Mutational analysis of a minibinder against tetraacyldisaccharide 4'-kinase

The target is a segment of tetraacyldisaccharide 4'-kinase from Gammaproteobacteria, an enzyme of lipid A biosynthesis. Its site comprises an exposed β-strand, the helices around it and a glycine-rich stretch near the N-terminus. The binder is a 74-residue protein with an N-terminal helix followed by four strands. All structures and binding effects described here come from computation, and none has been measured.

Target sequence: MVGNLTAGGNGKTPVVVWLVEQLQQRGIRVGVVSRGYGGKAESYPLLLSADTTTAQAGDEPVLIYQRTDAPVAVSPVRSDAVKAILA

Starting binder: MSEELEKFLDEVLRVLRNKGLKTAVIEIEPDEANVYIYEDGEPVLGFRLRITKVSEDTYSLQFEKLGEEEEEEQ

Predicted structure:
Amino acid sequence: MVGNLTAGGNGKTPVVVWLVEQLQQRGIRVGVVSRGYGGKAESYPLLLSADTTTAQAGDEPVLIYQRTDAPVAVSPVRSDAVKAILA
Amino acid sequence: MSEELEKFLDEVLRVLRNKGLKTAVIEIEPDEANVYIYEDGEPVLGFRLRITKVSEDTYSLQFEKLGEEEEEEQ
Repeated sequence: MVGNLTAGGNGKTPVVVWLVEQLQQRGIRVGVVSRGYGGKAESYPLLLSADTTTAQAGDEPVLIYQRTDAPVAVSPVRSDAVKAILA
Repeated sequence: MSEELEKFLDEVLRVLRNKGLKTAVIEIEPDEANVYIYEDGEPVLGFRLRITKVSEDTYSLQFEKLGEEEEEEQ
């Protein structure tokens, strides 16, 4: 299925935030994982906290965490990030 | 939000309710936001949402269901 979205110049992040919020509103346990493009942490998986910087995790994971309070984790190895979210 | 995104959300929610499951993990990639439904720590179904810029203020959305083979093969 294909569709179009007018989202201004902000990219896909507002779409992801909306999706997380909608699922959370319906009682779904939602976690977010990313490989952390644009960031570099001292170790992985990195489970985001209020103190996590964009330098560590990248801009998009930090913004999603701040907007939704969903658990967010980053790792070059996706399964590690998922385990951190689901643990 | 667009009607297409609402249809995508509705499909994800419909499957979650039909399976009696309440856990989802969203994987974000540069051009994708993939939703995986989890049961007991394992992914049992996925949905791909590809988001590609096609003009200055417009993004193309493609979505598809992934990995439902185990239930449809009964």

In the starting model, the binder's first helix lies against target W18, L19 and L23. Its first strand pairs with target residues 29 to 33, and its fourth strand runs along the target's N-terminal stretch. Each trial is compared with the parent sequence, meaning the best design up to that point. Residues belong to the binder unless marked as the target's.

Trial 1. With L9F/L16P, predicted binding goes down. Both positions lie in the first helix. F9 keeps the leucine's contacts with target W18, Q22 and L23 and adds target L19 and R26, whereas P16 gives up the packing against target I28. Proline lacks a backbone amide hydrogen and may distort the helix, which could outweigh any benefit from the larger ring.

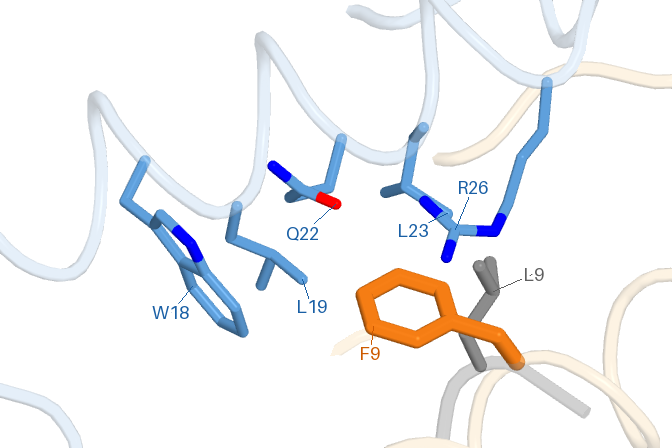
L9F near target W18, L19, Q22, L23 and R26, with the old binder laid onto the new pose, the old side chain in gray, the new one in orange and target residues in blue. In every panel, a dashed line is a polar contact in that particular model; the discussion ignores those that don't recur across predictions.

Trial 2. After L16I/L61N, the binder is expected to bind more loosely. I16 still packs against target I28. In the fourth strand, L61 touches target G3 and L5, but the smaller, polar N61 retains only target L5 and shifts its backbone hydrogen bond there from target G3. D57 and Y59 also lose backbone bonds to the target. Poorer packing along this strand is a possible cause, although isoleucine's lower helix propensity may contribute.

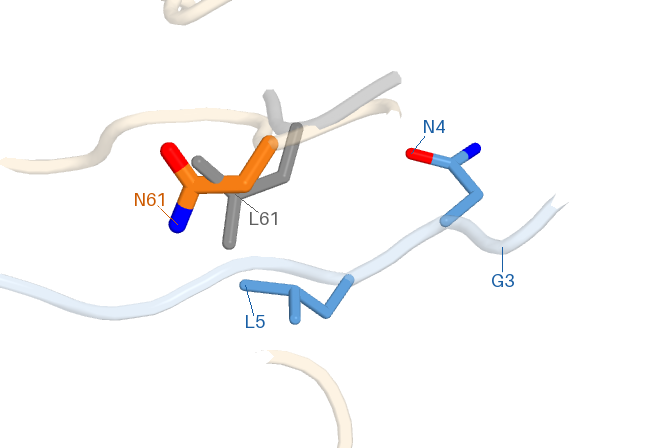
L61N beside target G3, N4 and L5.

Trial 3. Variant R17E/I26Q is predicted to lower affinity sharply. No reliable bound arrangement emerges, so its contacts cannot be read. In the parent sequence, R17 of the first helix has no lasting contact with the target, while I26 of the first strand packs against target V20 and V30 and forms backbone bonds to target G31 and V33. A polar amide among those valines is the likelier problem, though the charge reversal is not tested separately.

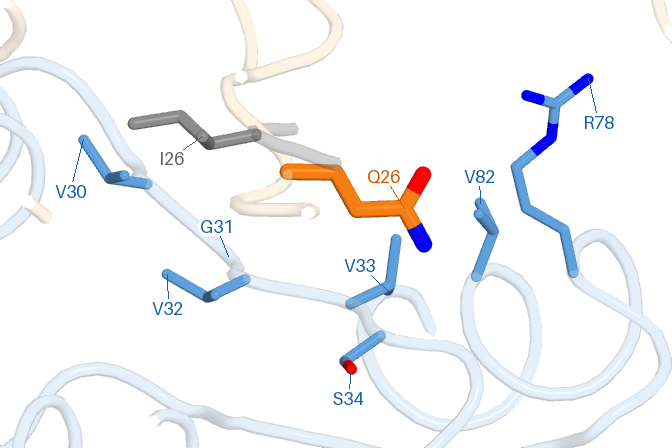
I26Q near target V30, G31, V32 and V33, with the variant laid onto the earlier design's pose.

Trial 4. Once E29R/L61Y is made, the modelled binder grips the target more tightly than the parent sequence does. R29, at the end of the first strand, keeps a hydrogen bond from its backbone to target K12, but loses the salt bridge to target R35 and sits near the like charge of target R78. Y61 exchanges the leucine's contacts with target G3 and L5 for a hydrogen bond to the backbone of target N10, against which Y59 now packs as well. Tyrosine's reach toward the glycine-rich loop may help, but with several backbone bonds also lost, the contacts explain the gain only in part. This variant becomes the parent sequence.

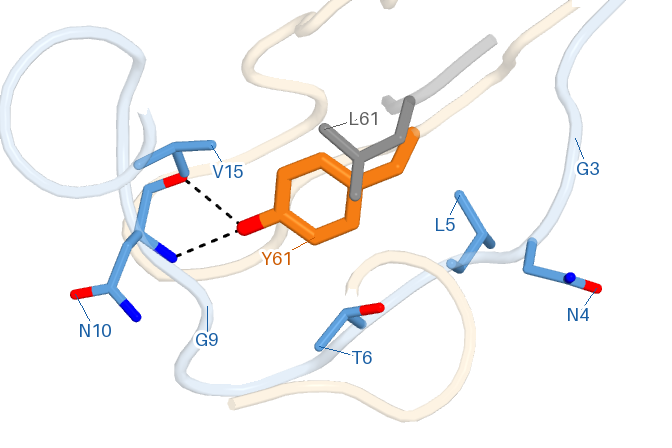
L61Y with target G3, L5, T6, G9 and N10.

Trial 5. If R29M/Y59L is introduced, computed binding falls. M29 preserves the backbone bond to target K12 and removes the charge next to target R78, which ought to be harmless. In the fourth strand, Y59 covers target G9, N10 and G11, whereas L59 touches target L5 and G11, and Y61 loses its bond to target N10. A flat ring probably suits this loop, where glycines leave the backbone exposed, better than a branched side chain does.

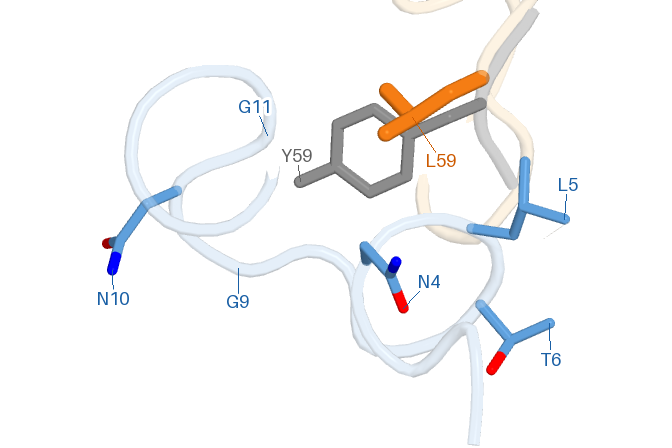
Y59L among target L5, G9, N10 and G11.

Trial 6. After L5R/E32R, the binder is predicted to bind far more loosely. L5 in the first helix packs against target V15 and W18, and R5 retains only the tryptophan. I51 also loses target V15, although L49 gains it. Position 32, in the second strand, only grazes target K12 with either side chain. The loss may reflect a charge placed on a hydrophobic patch, a second positive charge near the lysine, or both.

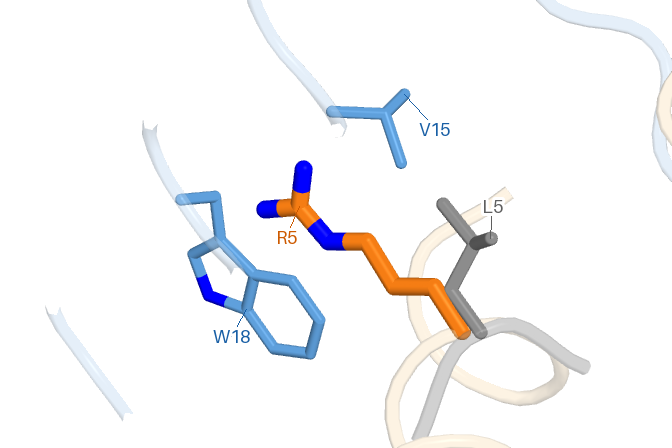
L5R against target V15 and W18.

Trial 7. Variant E6M/Q62N is expected to leave affinity about the same. Position 6, in the first helix, packs against target W18 as either glutamate or methionine, suggesting that this contact needs little more than an aliphatic stem. Position 62, in the fourth strand, has no persistent target contact before or after. The parent sequence is retained.

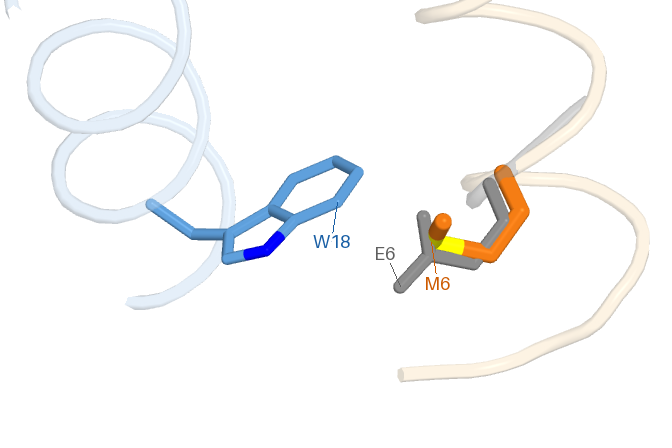
E6M beside target W18.

Trial 8. Once F8G/Y61Q is made, the predicted grip is looser than that of the parent sequence. Glycine removes the ring that the first helix rests on target L19, and it also tends to destabilize helices. Q61 fails to reproduce the tyrosine's bond to target N10. I26 and F63 pick up contact with target L19, apparently without making up the difference. Either mutation could account for the decline.

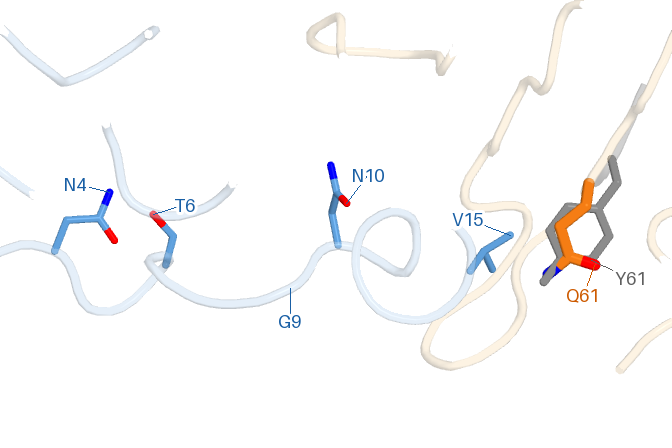
Y61Q near target T6, G9, N10 and V15.

Trial 9. With K22V/P30Q, modelled binding decreases. The two positions lie in loops at opposite ends of the first strand. K22 shares a backbone hydrogen bond with target R29, which V22 only brushes, while Q30 gains a bond from its backbone to target K12, which the proline hardly contacts. In the first helix, L5 loses target V15 and E6 loses target W18. Because the lost bond at 22 does not involve the side chain, a change in loop shape is a plausible cause.

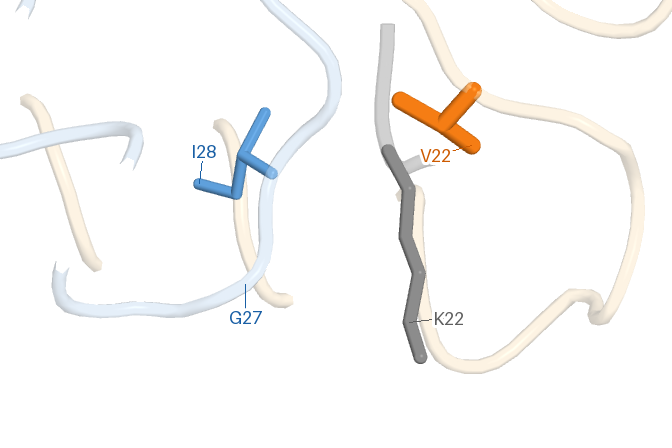
K22V next to target G27 and I28.

Trial 10. After F8Y/I28M, the binder is expected to bind much more weakly. Y8 leaves target L19 for target G3 and N4, hydrogen bonding to the backbone of the latter. In the first strand, I28 fills a pocket formed by target V16, V32, S34, E60 and I64. M28 keeps most of these contacts and the backbone bond to target V33, but trades target S34 for target K12. The hydroxyl may draw the ring off its hydrophobic seat, and flexible methionine may fit less snugly than the β-branched isoleucine.

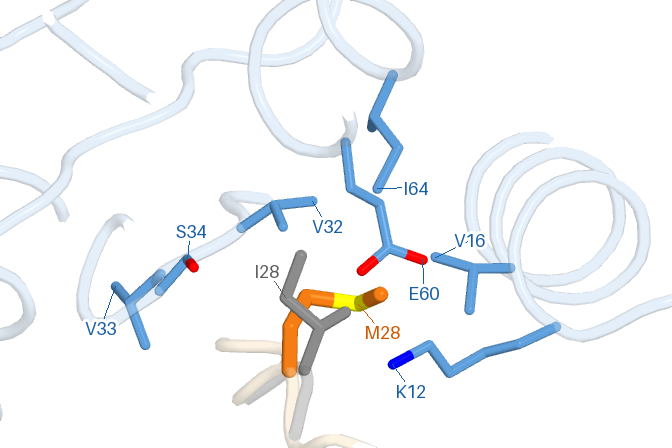
M28 replacing I28 among target K12, V16, V32, S34, E60 and I64.

Trial 11. Variant L21F/V25Q is predicted to reduce affinity. Position 21, in the loop before the first strand, makes only marginal contact with target I28 in either form. V25 packs between target V33 and V82, whereas Q25 leaves both and touches target I85. This nonpolar surface probably offers little to an amide, making position 25 the more likely source of the loss.

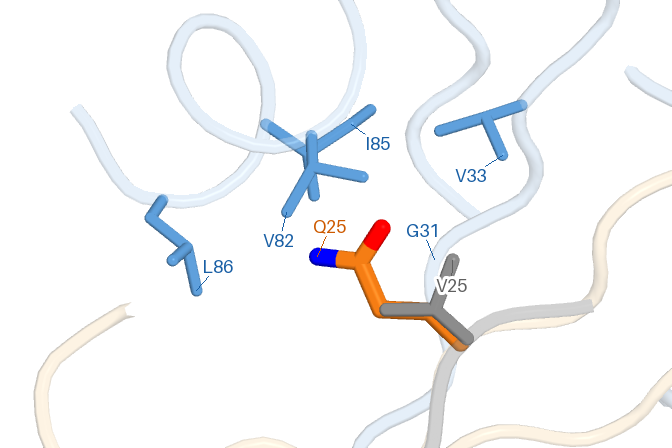
V25Q with target V33, V82 and I85.

Trial 12. Once E4K/L49E is made, the binder is computed to hold the target far more loosely than the parent sequence does. In the first helix, K4 gains packing on target N4 and L5 and a bond to the target N4 backbone, where E4 has no stable contact. In the third strand, L49 lies at the edge of target V15 and L19, and E49 presses against target V15. I51 loses that valine, and Y61 loses its bond to target N10. The cost of burying a carboxylate may exceed the value of the new contacts, which include backbone bonds along the fourth strand.

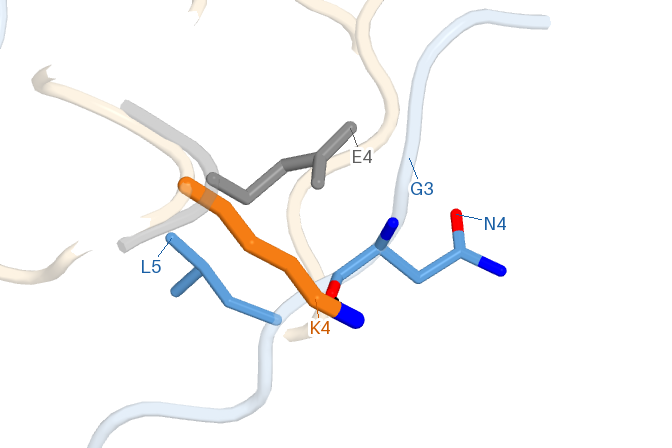
E4K beside target G3, N4 and L5.

Trial 13. If L13E/E27D is introduced, predicted binding drops steeply. L13 in the first helix packs against target L23 and R26, while E13 forms a salt bridge with the arginine but abandons the leucine. In the first strand, D27 keeps the glutamate's contacts with target V33 and R78, including the salt bridge. An exposed ion pair seems a poor replacement for hydrophobic packing at 13, though aspartate's low strand propensity could add to the loss.

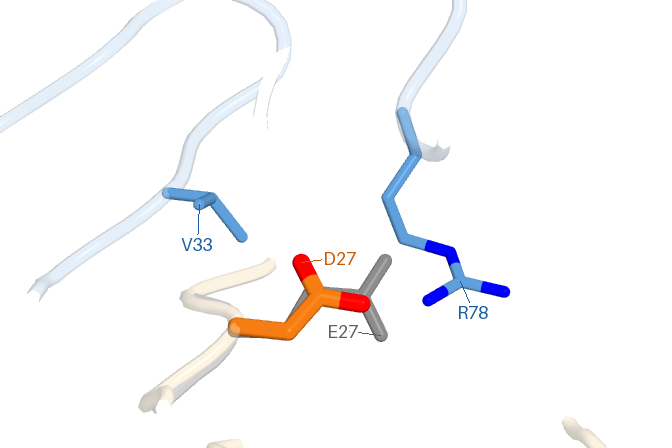
E27D against target V33 and R78.

Trial 14. After S2T/D57S, the binder is expected to bind much as before. Position 2, near the N-terminus, makes no sustained target contact with either side chain. In the loop before the fourth strand, S57 loses the aspartate's backbone bond to target G8 and only skims target T6 and G8. That bond appears to contribute little, and the parent sequence stays unchanged.

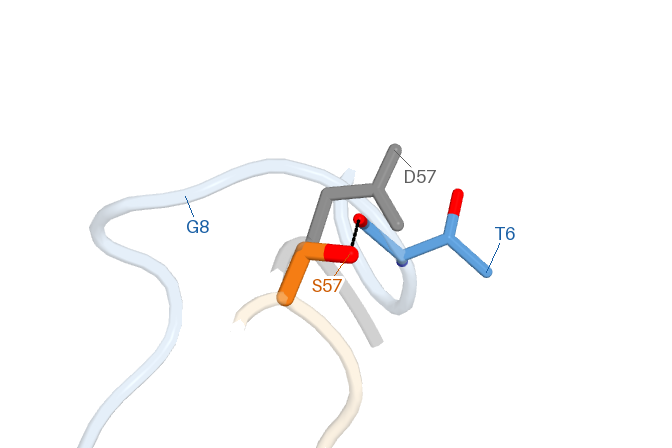
D57S near target T6 and G8.

Trial 15. Variant V25I/E71V is predicted to enhance affinity. I25 keeps target V33 and V82 and extends to target G31, adding one carbon while preserving the β-branching that suits a strand. In the short C-terminal helix, E71 has no regular target contact, whereas the backbone of V71 hydrogen bonds to target R78. The backbone of E73 does the same, and Q74 engages target S79. Fuller packing and a docked tail may both contribute, and the two mutations are carried into the parent sequence.

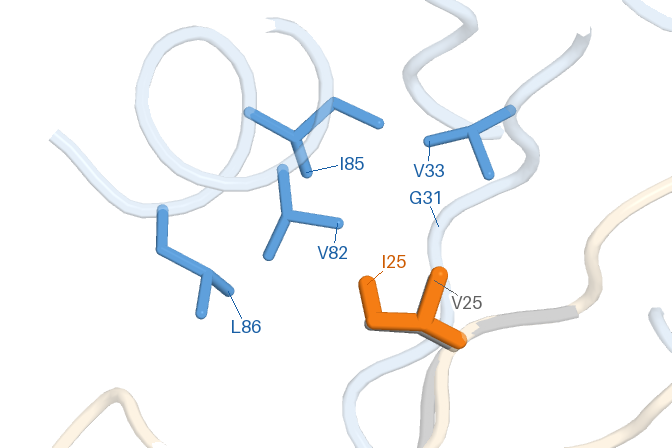
V25I with target G31, V33 and V82.

Trial 16. Once L5V/P30D is made, the modelled grip is much looser than that of the parent sequence. The shorter V5 touches target W18 but no longer reaches target V15, the same contact that R5 loses, and F8 comes off target L19. D30 gains a bond from its backbone to target K12, as Q30 does, but gives up the proline's packing on target Y37. Leucine's nonpolar reach and proline's rigidity may each matter, and the trial does not separate them.

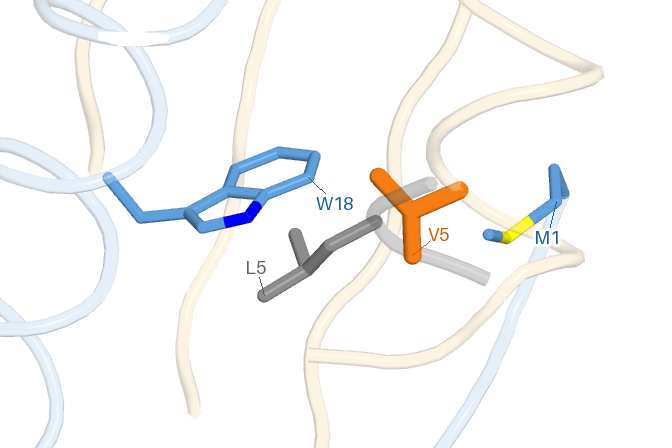
L5V near target M1 and W18, with the old binder laid onto the new pose.

The best design is that of trial 15, which carries V25I/E29R/L61Y/E71V. It is predicted to bind far better than the starting binder, and its interface is modelled with confidence.

Final binder: MSEELEKFLDEVLRVLRNKGLKTAIIEIRPDEANVYIYEDGEPVLGFRLRITKVSEDTYSYQFEKLGEEEVEEQ

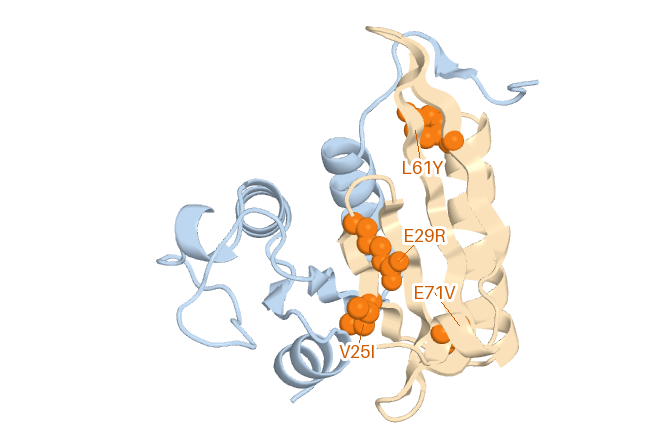
The final complex, with the target in pale blue, the binder in pale orange and side chains that differ from the start as orange spheres.

Because every trial pairs two mutations, preferences at single positions remain inferences. The predictions favor a first helix with a hydrophobic face: leucine at 5 for target V15 and W18, phenylalanine at 8 for target L19, and leucines at 9, 13 and 16 along target L23 and I28. They favor a first strand paired with target residues 29 to 33, with β-branched isoleucines at 25, 26 and 28, glutamate at 27 facing target R78, and proline at 30. Tyrosines at 59 and 61 appear to suit the glycine-rich loop. Arginine at 29 and valine at 71 each accompany a predicted gain, while positions 2, 6, 57 and 62 tolerate the changes tried.

The predictions disfavor charged or polar side chains at the nonpolar positions 5, 13, 25, 26 and 49, proline or glycine within the first helix, and replacement of either fourth-strand tyrosine with a smaller residue. Variants that gain a hydrogen bond or salt bridge while giving up hydrophobic packing are repeatedly predicted to bind less well.